Designing an antibody Fv against a grass pentacotripeptide-repeat region

The starting design is an antibody Fv set against the helices and an adjoining loop of its target, the pentacotripeptide-repeat region of a PRORP domain-containing protein from Poaceae. All structures and outcomes here are computed predictions, untested by experiment.

Target: MDIVLRRMTELSCMPNVYSYNILLKGLCDENRSQEALELLHIMDDDRGGCPPNVVSYNTVIDGFFKEGDLDKAYSTYREMLDRRILPDVVTYTSIIAALCKTQAMDKAVERQVDQEKQAVQ

Starting design: VH: QVQLQQSGAELVKPGASVKLSCTPSGFILRFFIIQWVKQRPEQGLEWIGRITLGIGQTKYDPKFQGKATITADTSSNTAYLQLSSLTSEDTAVYYCASAESPSEPVWGLAYWGQGTTVTVSS VL: DIEMTQSPSSLGVSVGEKVTMSCKSSQNLYSSKNKRNYLAWYQQKPGQSPKLLIYWASTRHSGVPDRFTGTGSGTDFTLTISSVKAEDLAVYYCQQDLQLPLTFGAGTKLELK

Predicted complex (target, then binder):
């Protein structure tokens, strides 16, 4: 979301976690969750950062799940716990939705393999 | 292997303003942080402030509020330091500097520009 | 603000000598979150930009000779040069990197006798 980045640059301030969370969401919506993770780490920096909250983490975790990067999604969840930020219902809903999507894809692949085997016969 | 290229020396009159530039080259991260540091002749180092490229967030030492304005141009990845209402106290070398990894982990100021000399004389 | 106090302000030394210099901070520089002391040392030769020597109080930056050693924790830090060389003649600054504003000590100037 380059438009969001330009607007925040024009305002010359990022005063609170709400503003950061809008930017995180914009990046994730454009499938740029790795950049959102970098920004999350800047937020977590004690030297002028703005501490991330549960919304910050949920946004990035969900972004990685939607992009199919399960390793980054779970590693970001572990960071959330290490910072003692408690997961909420949104956190668990995102994890459950990703697991359900993975299970559905596994079943679709199994059906496609079975169909291909039948055609060879 | 970031290199920080700074603008050339400035000779200016009291009461004027000056705008210094710092352009990183080589591999930089999207949210690269540029720090500005002042060194008066035969004196130590003073941190002025910083800017996070990509989002334009600035932080200042309160001593430089009203004197210094830090900006950036995202299209050129260039940071600027503007100094206003110049006096002899502003005669100094001004450095830009950065860490190796602005997001993770932070390792002191590993990269320094060559410095820009500002001389304020009547 | 975290005040950084360096001593001595200058040192006269001979090549080959062991040198120590002190840096004290007005606040504890240990971050329990990151488990590091946020203290850096810089070397500045005349007409040159500062050069990072040590970060996290005791970790040498890439390319820094083994003769430079940072020690200390909390509020008391020391830079040691085990055997001074002529090219080590410079001003040495400590800097806290824990919180804004970033602050530097006044420097210790290393000179030949």
């Amino acid at each position: 979301m380059d438009i969001v980045l330009r607007r925040m640059t024009e305002l010359s301030c990022m005063p609170n976690v709400y503003s950061y969370n809008i930017l995180l969401k914009g990046l994730c919506d454009e499938n740029r969750s790795q950049e959102a993770l970098e920004l999350l780490h800047i937020m977590d920096d004690d030297r002028g950062g703005c501490p991330p909250n549960v919304v910050s983490y949920n946004t990035v975790i969900d972004g990685f799940f939607k992009e199919g990067d399960l390793d980054k999604a779970y590693s970001t969840y572990r960071e959330m716990l290490d910072r003692r930020i408690l997961p909420d219902v949104v956190t668990y809903t995102s994890i459950i939705a990703a697991l359900c999507k993975t299970q559905a894809m596994d079943k679709a692949v199994e059906r496609q393999v079975d169909q291909e085997k039948q055609a060879v016969q | 292997q970031v290199q920080l290229q700074q603008s050339g020396a400035e000779l200016v009159k009291p009461g004027a303003s000056v705008k210094l530039s710092c352009t990183p080259s080589g591999f930089i991260l999207r949210f690269f942080i540029i720090q500005w540091v002042k060194q008066r002749p035969e004196q130590g180092l003073e941190w002025i402030g910083r800017i996070t490229l990509g989002i334009g967030q600035t932080k200042y030492d309160p001593k430089f509020q009203g004197k210094a304005t830090i900006t950036a141009d995202t299209s050129s990845n260039t940071a600027y330091l503007q100094l206003s209402s110049l006096t002899s106290e502003d005669t100094a070398v001004y450095y830009c500097a950065s860490a190796e990894s602005p997001s993770e982990p932070v390792w002191g100021l590993a990269y320094w520009g060559q410095g820009t000399t500002v001389t304020v004389s009547s | 603000d975290i005040e950084m106090t360096q001593s001595p302000s200058s040192l006269g030394v001979s090549v080959g000598e062991k040198v120590t210099m002190s840096c004290k901070s007005s606040q504890n520089l240990y971050s329990s979150k990151n488990k590091r002391n946020y203290l850096a040392w810089y070397q500045q030769k005349p007409g040159q930009s500062p050069k990072l020597l040590i970060y996290w109080a005791s970790t040498r930056h890439s390319g820094v000779p083994d003769r430079f050693t940072g020690t200390g924790s909390g509020t008391d830090f020391t830079l040691t040069i085990s055997s001074v060389k002529a090219e080590d003649l410079a001003v040495y600054y400590c800097q806290q990197d824990l919180q804004l504003p970033l602050t530097f000590g006044a420097g210790t100037k290393l000179e030949l006798k």

The prefixes H: and L: mark the binder's heavy and light chains, and target residues have none. Numbering runs sequentially along each chain.

At the start, H:F31 rests against E35, L39 and I42, while H:R30 forms a salt bridge with E35 close to the positive R32. H:V106, L:Y38, L:D97 and L:L100 gather around R47 in the target loop, and L:K33 pairs with D44 and D46. Each variant is made from, and compared with, the best design so far, called the parent.

1. What does H:R30->T/H:V106->R do? Result: the modelled interaction gets stronger, and this variant becomes the parent. Threonine hydrogen-bonds to E35 without placing a positive charge beside R32. H:R106 still lies against R47, despite their like charges, and adds salt bridges to D45 and D46. Better charge matching at either site may explain the gain.

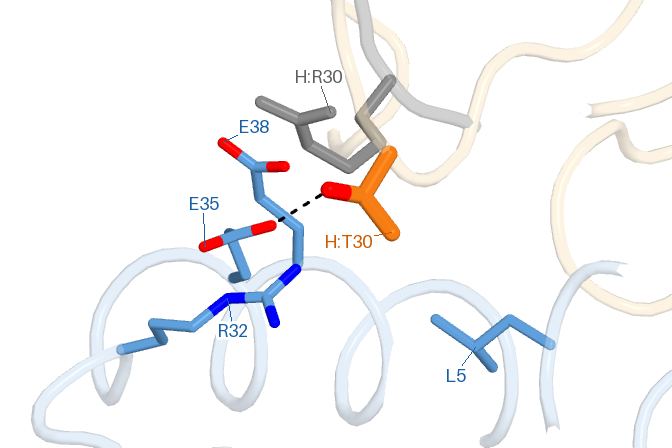
H:R30->T with L5, R32, E35 and E38, showing the old side chain in gray, the new in orange and target residues in blue. Throughout, dashed lines are the polar contacts of just the one model drawn; some don't hold up in repeat predictions, and the text doesn't count them.

2. How does H:I55->N/H:K59->N/L:L98->R fare? Result: it is computed to be strongly unfavorable. Position 55 gives up its contact with Y20 and its backbone hydrogen bond to T9, and position 59 leaves G48. Position 98 only grazes R47, as before. A polar asparagine probably suits the largely hydrophobic surface around Y20 poorly.

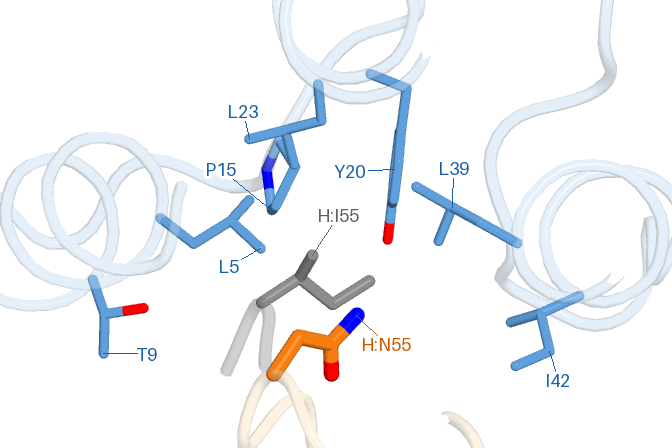
H:I55->N with target residues including L5, T9, Y20 and L39.

3. What follows from H:L29->F/H:P105->L/L:N34->D? Result: the mutations are computed to be favorable and are carried forward. H:F29 reaches E38, H:L105 settles against I42 and D45 where proline made little contact, and L:D34 turns a hydrogen bond with R83 into a salt bridge. Any of these could contribute.

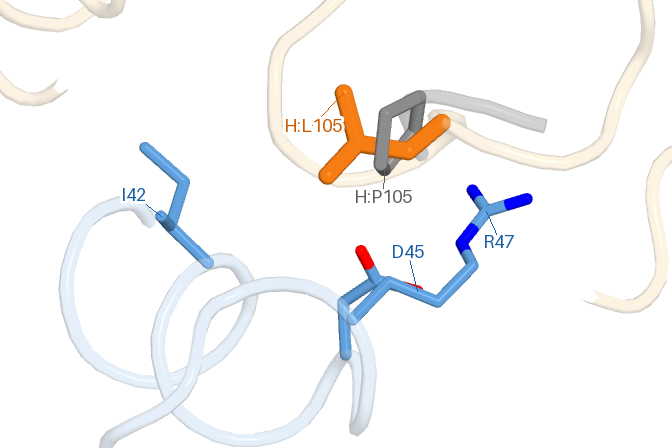
H:P105->L with I42, D45 and R47.

4. What about H:T30->V/H:G56->P/L:L100->N? Result: the modelled interaction gets weaker. Valine still touches E35 but lacks the hydroxyl to hydrogen-bond with it, a plausible cost. H:P56 makes no lasting contact and may constrain its loop, while L:N100 stays against R47.

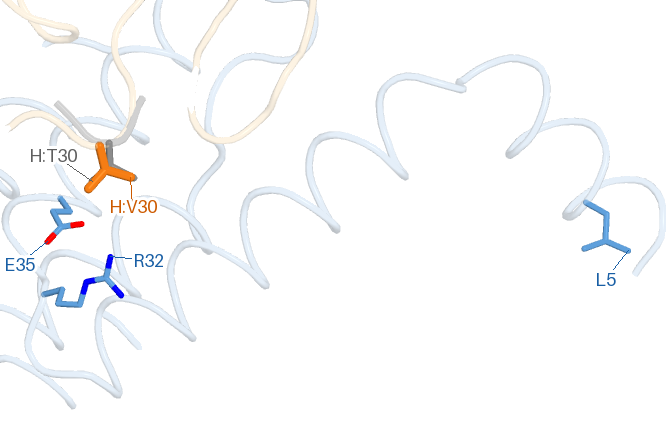
H:T30->V with L5, R32 and E35.

5. What happens with H:I33->V/H:I55->G/L:D34->E? Result: the modelled interaction gets much weaker. The binder takes a different pose, with heavy positions 33 and 55 off the target and the salt bridge from light position 34 to R83 gone. Removing the side chain that met Y20 may remove an anchor, though the rearrangement obscures individual effects.

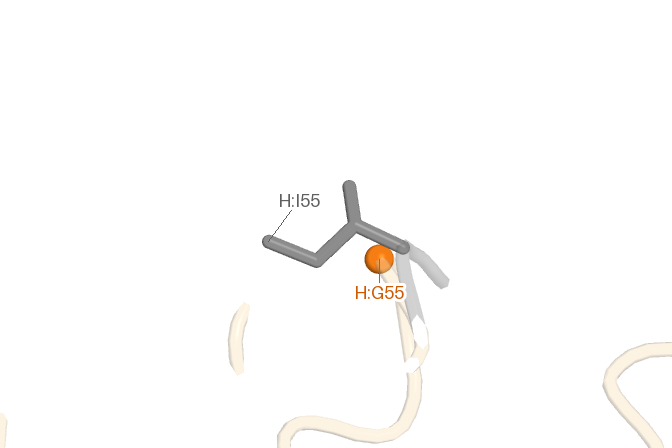
H:I55->G, with the old binder laid onto the new pose and no target residue near enough to draw.

6. How does H:F32->G/H:I55->L/H:R106->Q compare? Result: it is computed to be unfavorable. Glutamine keeps the R47 contact but cannot form the salt bridge to D45, and leucine meets M8 instead of Y20. H:F31 and H:L105 both lose I42. Position 32 has no stable contact either way, so any effect there is probably indirect.

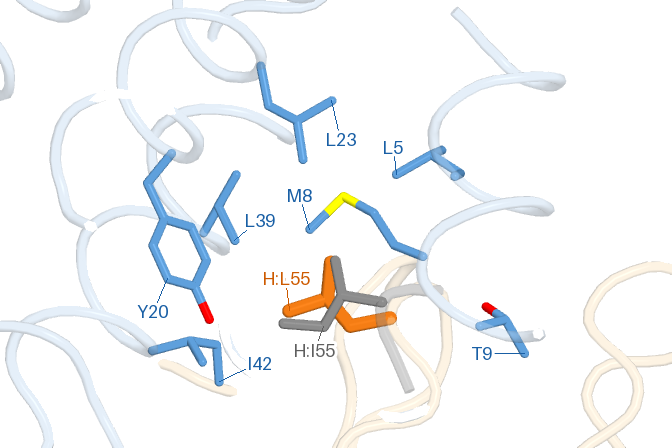
H:I55->L with target residues including M8, T9 and Y20.

7. What does H:F31->M/H:T58->S/L:L102->E do? Result: the modelled interaction weakens. Methionine keeps L39 and I42 and gains E38, but loses the ring's contacts with L27 and E35, suggesting a poorer fit. L:E102 adds a salt bridge to R47 without rescuing the variant, and position 58 stays off the target.

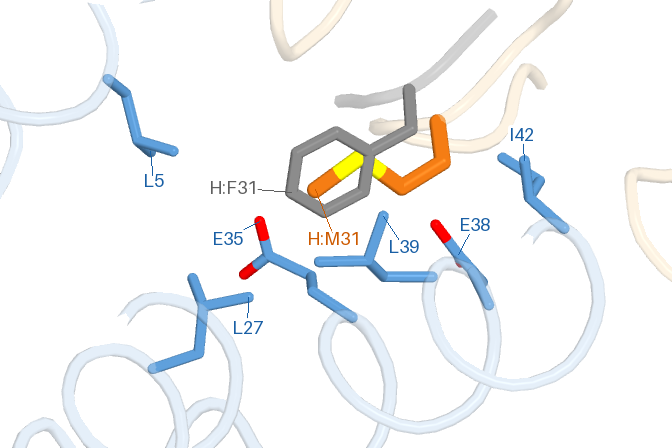
H:F31->M with L5, L27, E35, E38, L39 and I42.

8. What comes of H:L105->Y/L:D34->L? Result: the pair is computed to be highly unfavorable. Tyrosine leaves I42 and D45 and merely brushes H41 and E79, perhaps because it is too bulky for leucine's place. The uncharged L:L34 cannot keep the salt bridge to R83.

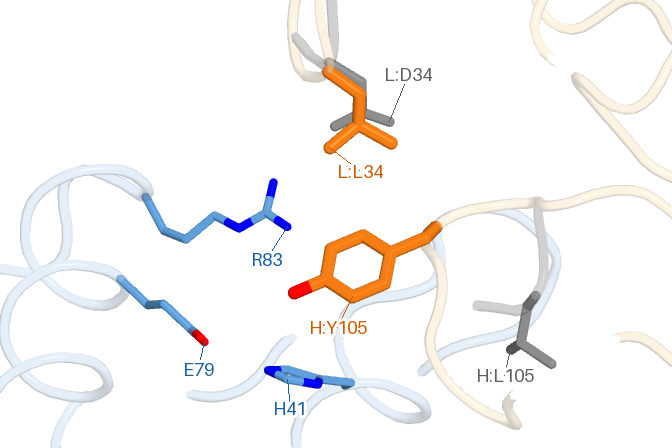
H:L105->Y/L:D34->L with H41, E79 and R83, the old binder laid onto the new pose.

9. How does H:I55->R/H:R106->K/L:D97->L fare? Result: the modelled interaction becomes far weaker. The binder cannot be placed reliably, so its new contacts are unknown. In the parent, these positions meet Y20, D45 and R47. Losing the acidic partner of R47, or putting a charge beside Y20, could be responsible.

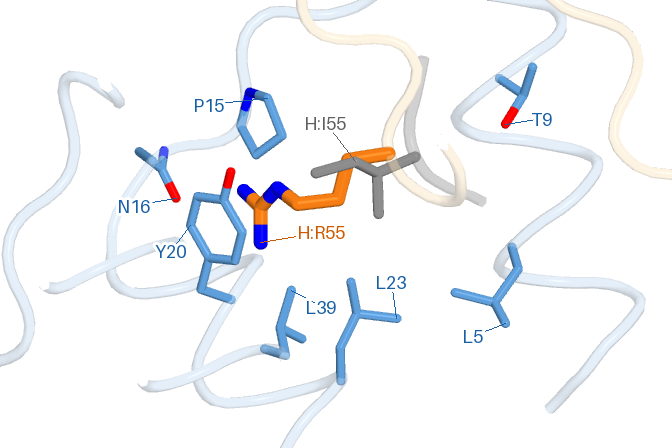
H:I55->R laid onto the parent's pose, with target residues including T9, Y20 and L23.

10. What about H:R50->E/H:P102->N? Result: this is computed to be strongly unfavorable. Reversing the charge at position 50 removes a salt bridge to D45. H:N102 trades proline's contacts with E38 and I42 for a backbone hydrogen bond to H41, while H:S103 loses H41 and H:L105 loses I42. Both charge pairing and loop shape may suffer.

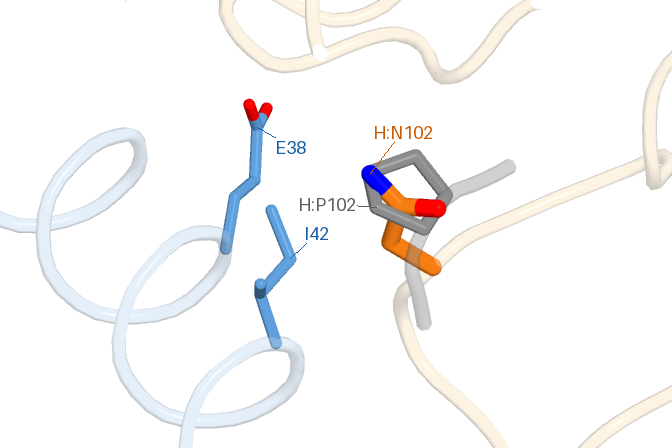
H:P102->N with E38 and I42.

11. What follows from L:K33->N/L:L98->G? Result: the modelled interaction gets much weaker. The shorter asparagine loses lysine's contact with R83, while position 98 remains at the fringe of R47. These contacts alone do not explain so large a drop.

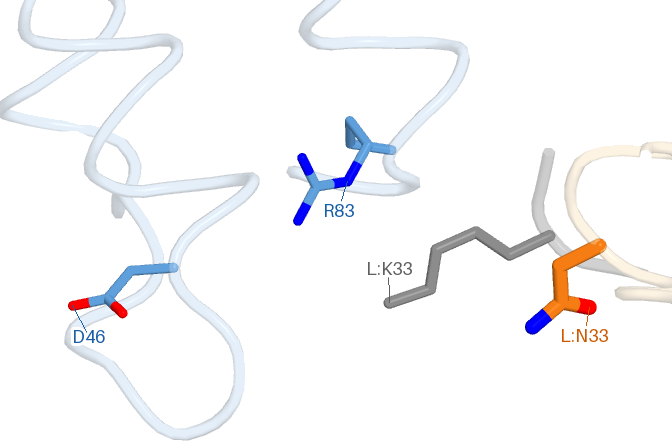
L:K33->N with D46 and R83.

12. What happens with H:T30->Y/H:L105->K/H:R106->N? Result: the combination is computed to be very unfavorable. The pose shifts, tyrosine meets L5 instead of E35, and H:N106 loses D45 and R47. H:K105 leaves I42 for H41 and a salt bridge with D44, but also lies near the positive R83. The new contacts apparently cannot replace the old.

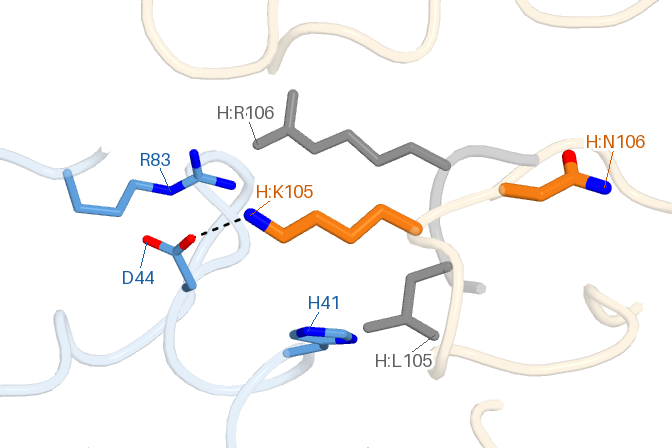
H:L105->K/H:R106->N with H41, D44 and R83, the old binder laid onto the new pose.

13. How does H:W107->Y/L:K35->Q compare? Result: the modelled interaction gets stronger, making this the new parent. Neither position holds a stable target contact before or after. Elsewhere, H:Q57 loses its hydrogen bond to Y20 and the charge of L:K33 comes near R83, so the contacts leave the gain unexplained.

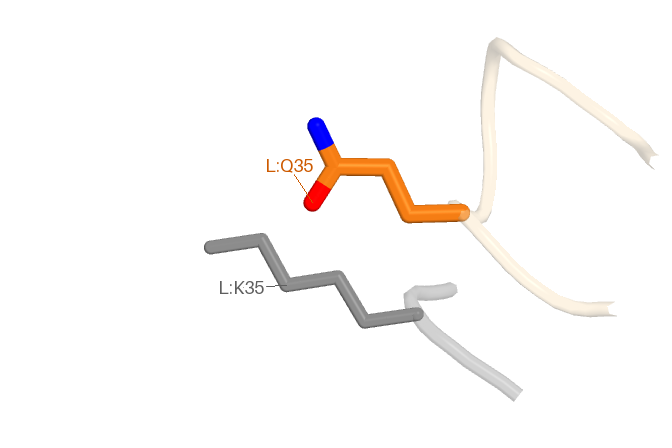
L:K35->Q, with no target residue near enough to draw.

14. What does H:T30->K/H:R106->L do? Result: it is computed to be strongly unfavorable. Lysine loses the hydrogen bonds to E35 and E38 and returns a positive charge to the vicinity of R32. Leucine makes a backbone hydrogen bond to R47 but forfeits the salt bridges to D45 and D46. This roughly reverses the first variant's chemistry, supporting the charge-matching interpretation.

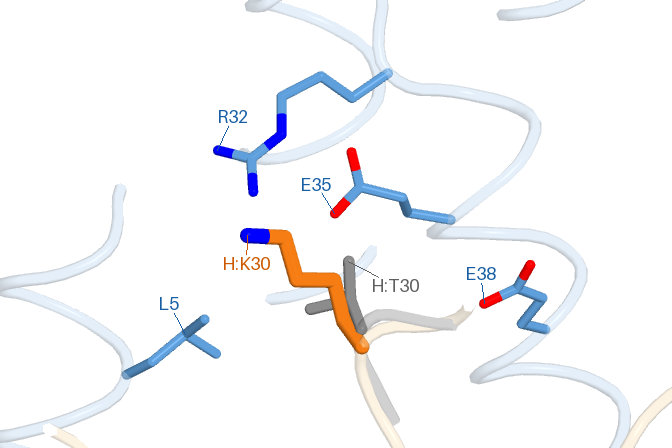
H:T30->K with L5, R32, E35 and E38.

15. What comes of H:F31->I/H:R50->W/L:L98->R? Result: the modelled interaction weakens sharply. Isoleucine keeps E35 and L39 but loses L5, L27, E38 and I42. Tryptophan leans on R47 in place of arginine's salt bridge to D45, and L:R98 only skims the target loop. Lost packing and lost charge pairing are both plausible causes.

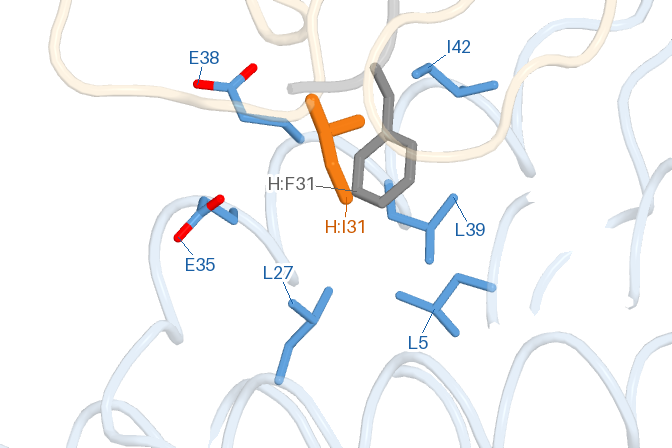
H:F31->I with L5, L27, E35, E38, L39 and I42.

16. How does H:I55->L/H:Q57->E/L:D34->N fare? Result: the mutations are computed to be unfavorable. Leucine preserves the backbone hydrogen bonds with T9 but again loses Y20. H:E57 exchanges a hydrogen bond to the G48 backbone for contact with M14, and L:N34 drops the R83 salt bridge. Each of these modest substitutions may carry a cost.

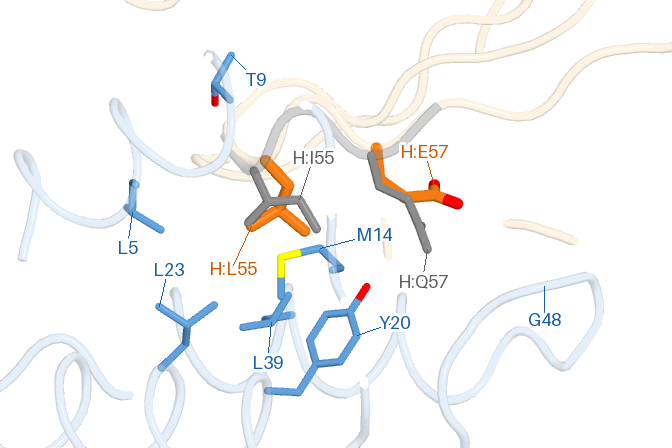
H:I55->L/H:Q57->E with target residues including T9, M14, Y20 and G48.

The best design overall is variant 13, which carries H:L29->F/H:R30->T/H:P105->L/H:V106->R/H:W107->Y/L:N34->D/L:K35->Q. Its modelled interaction is much stronger than the starting design's, and its interface is predicted with confidence.

Final design: VH: QVQLQQSGAELVKPGASVKLSCTPSGFIFTFFIIQWVKQRPEQGLEWIGRITLGIGQTKYDPKFQGKATITADTSSNTAYLQLSSLTSEDTAVYYCASAESPSELRYGLAYWGQGTTVTVSS VL: DIEMTQSPSSLGVSVGEKVTMSCKSSQNLYSSKDQRNYLAWYQQKPGQSPKLLIYWASTRHSGVPDRFTGTGSGTDFTLTISSVKAEDLAVYYCQQDLQLPLTFGAGTKLELK

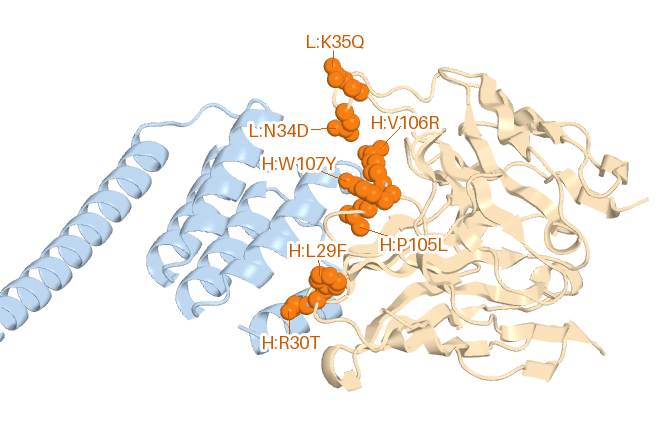
The whole final complex, with the target pale blue, the binder pale orange and side chains that differ from the start as orange spheres.

What does this target want from a binder? Mutations always came in groups, so preferences at single positions are inferences. On the helices, the predictions favor well-fitted hydrophobic side chains: an aromatic H:F31 against L5, L27, L39 and I42, a branched H:I55 against Y20, and H:P102 and H:L105 over I42. Beside them, they favor a small hydroxyl-bearing residue, H:T30, to hydrogen-bond with E35.

Around the target loop and R83, the predictions favor complementary charges: H:R50 and H:R106 for D45, H:R106 and L:K33 for D46, L:D97 for R47, and L:D34 for R83. They argue against a positive charge at heavy position 30, losing the ring at 31, replacing isoleucine at 55, putting a bulkier or charged residue at 105, and giving up the salt bridges to D45 and R83.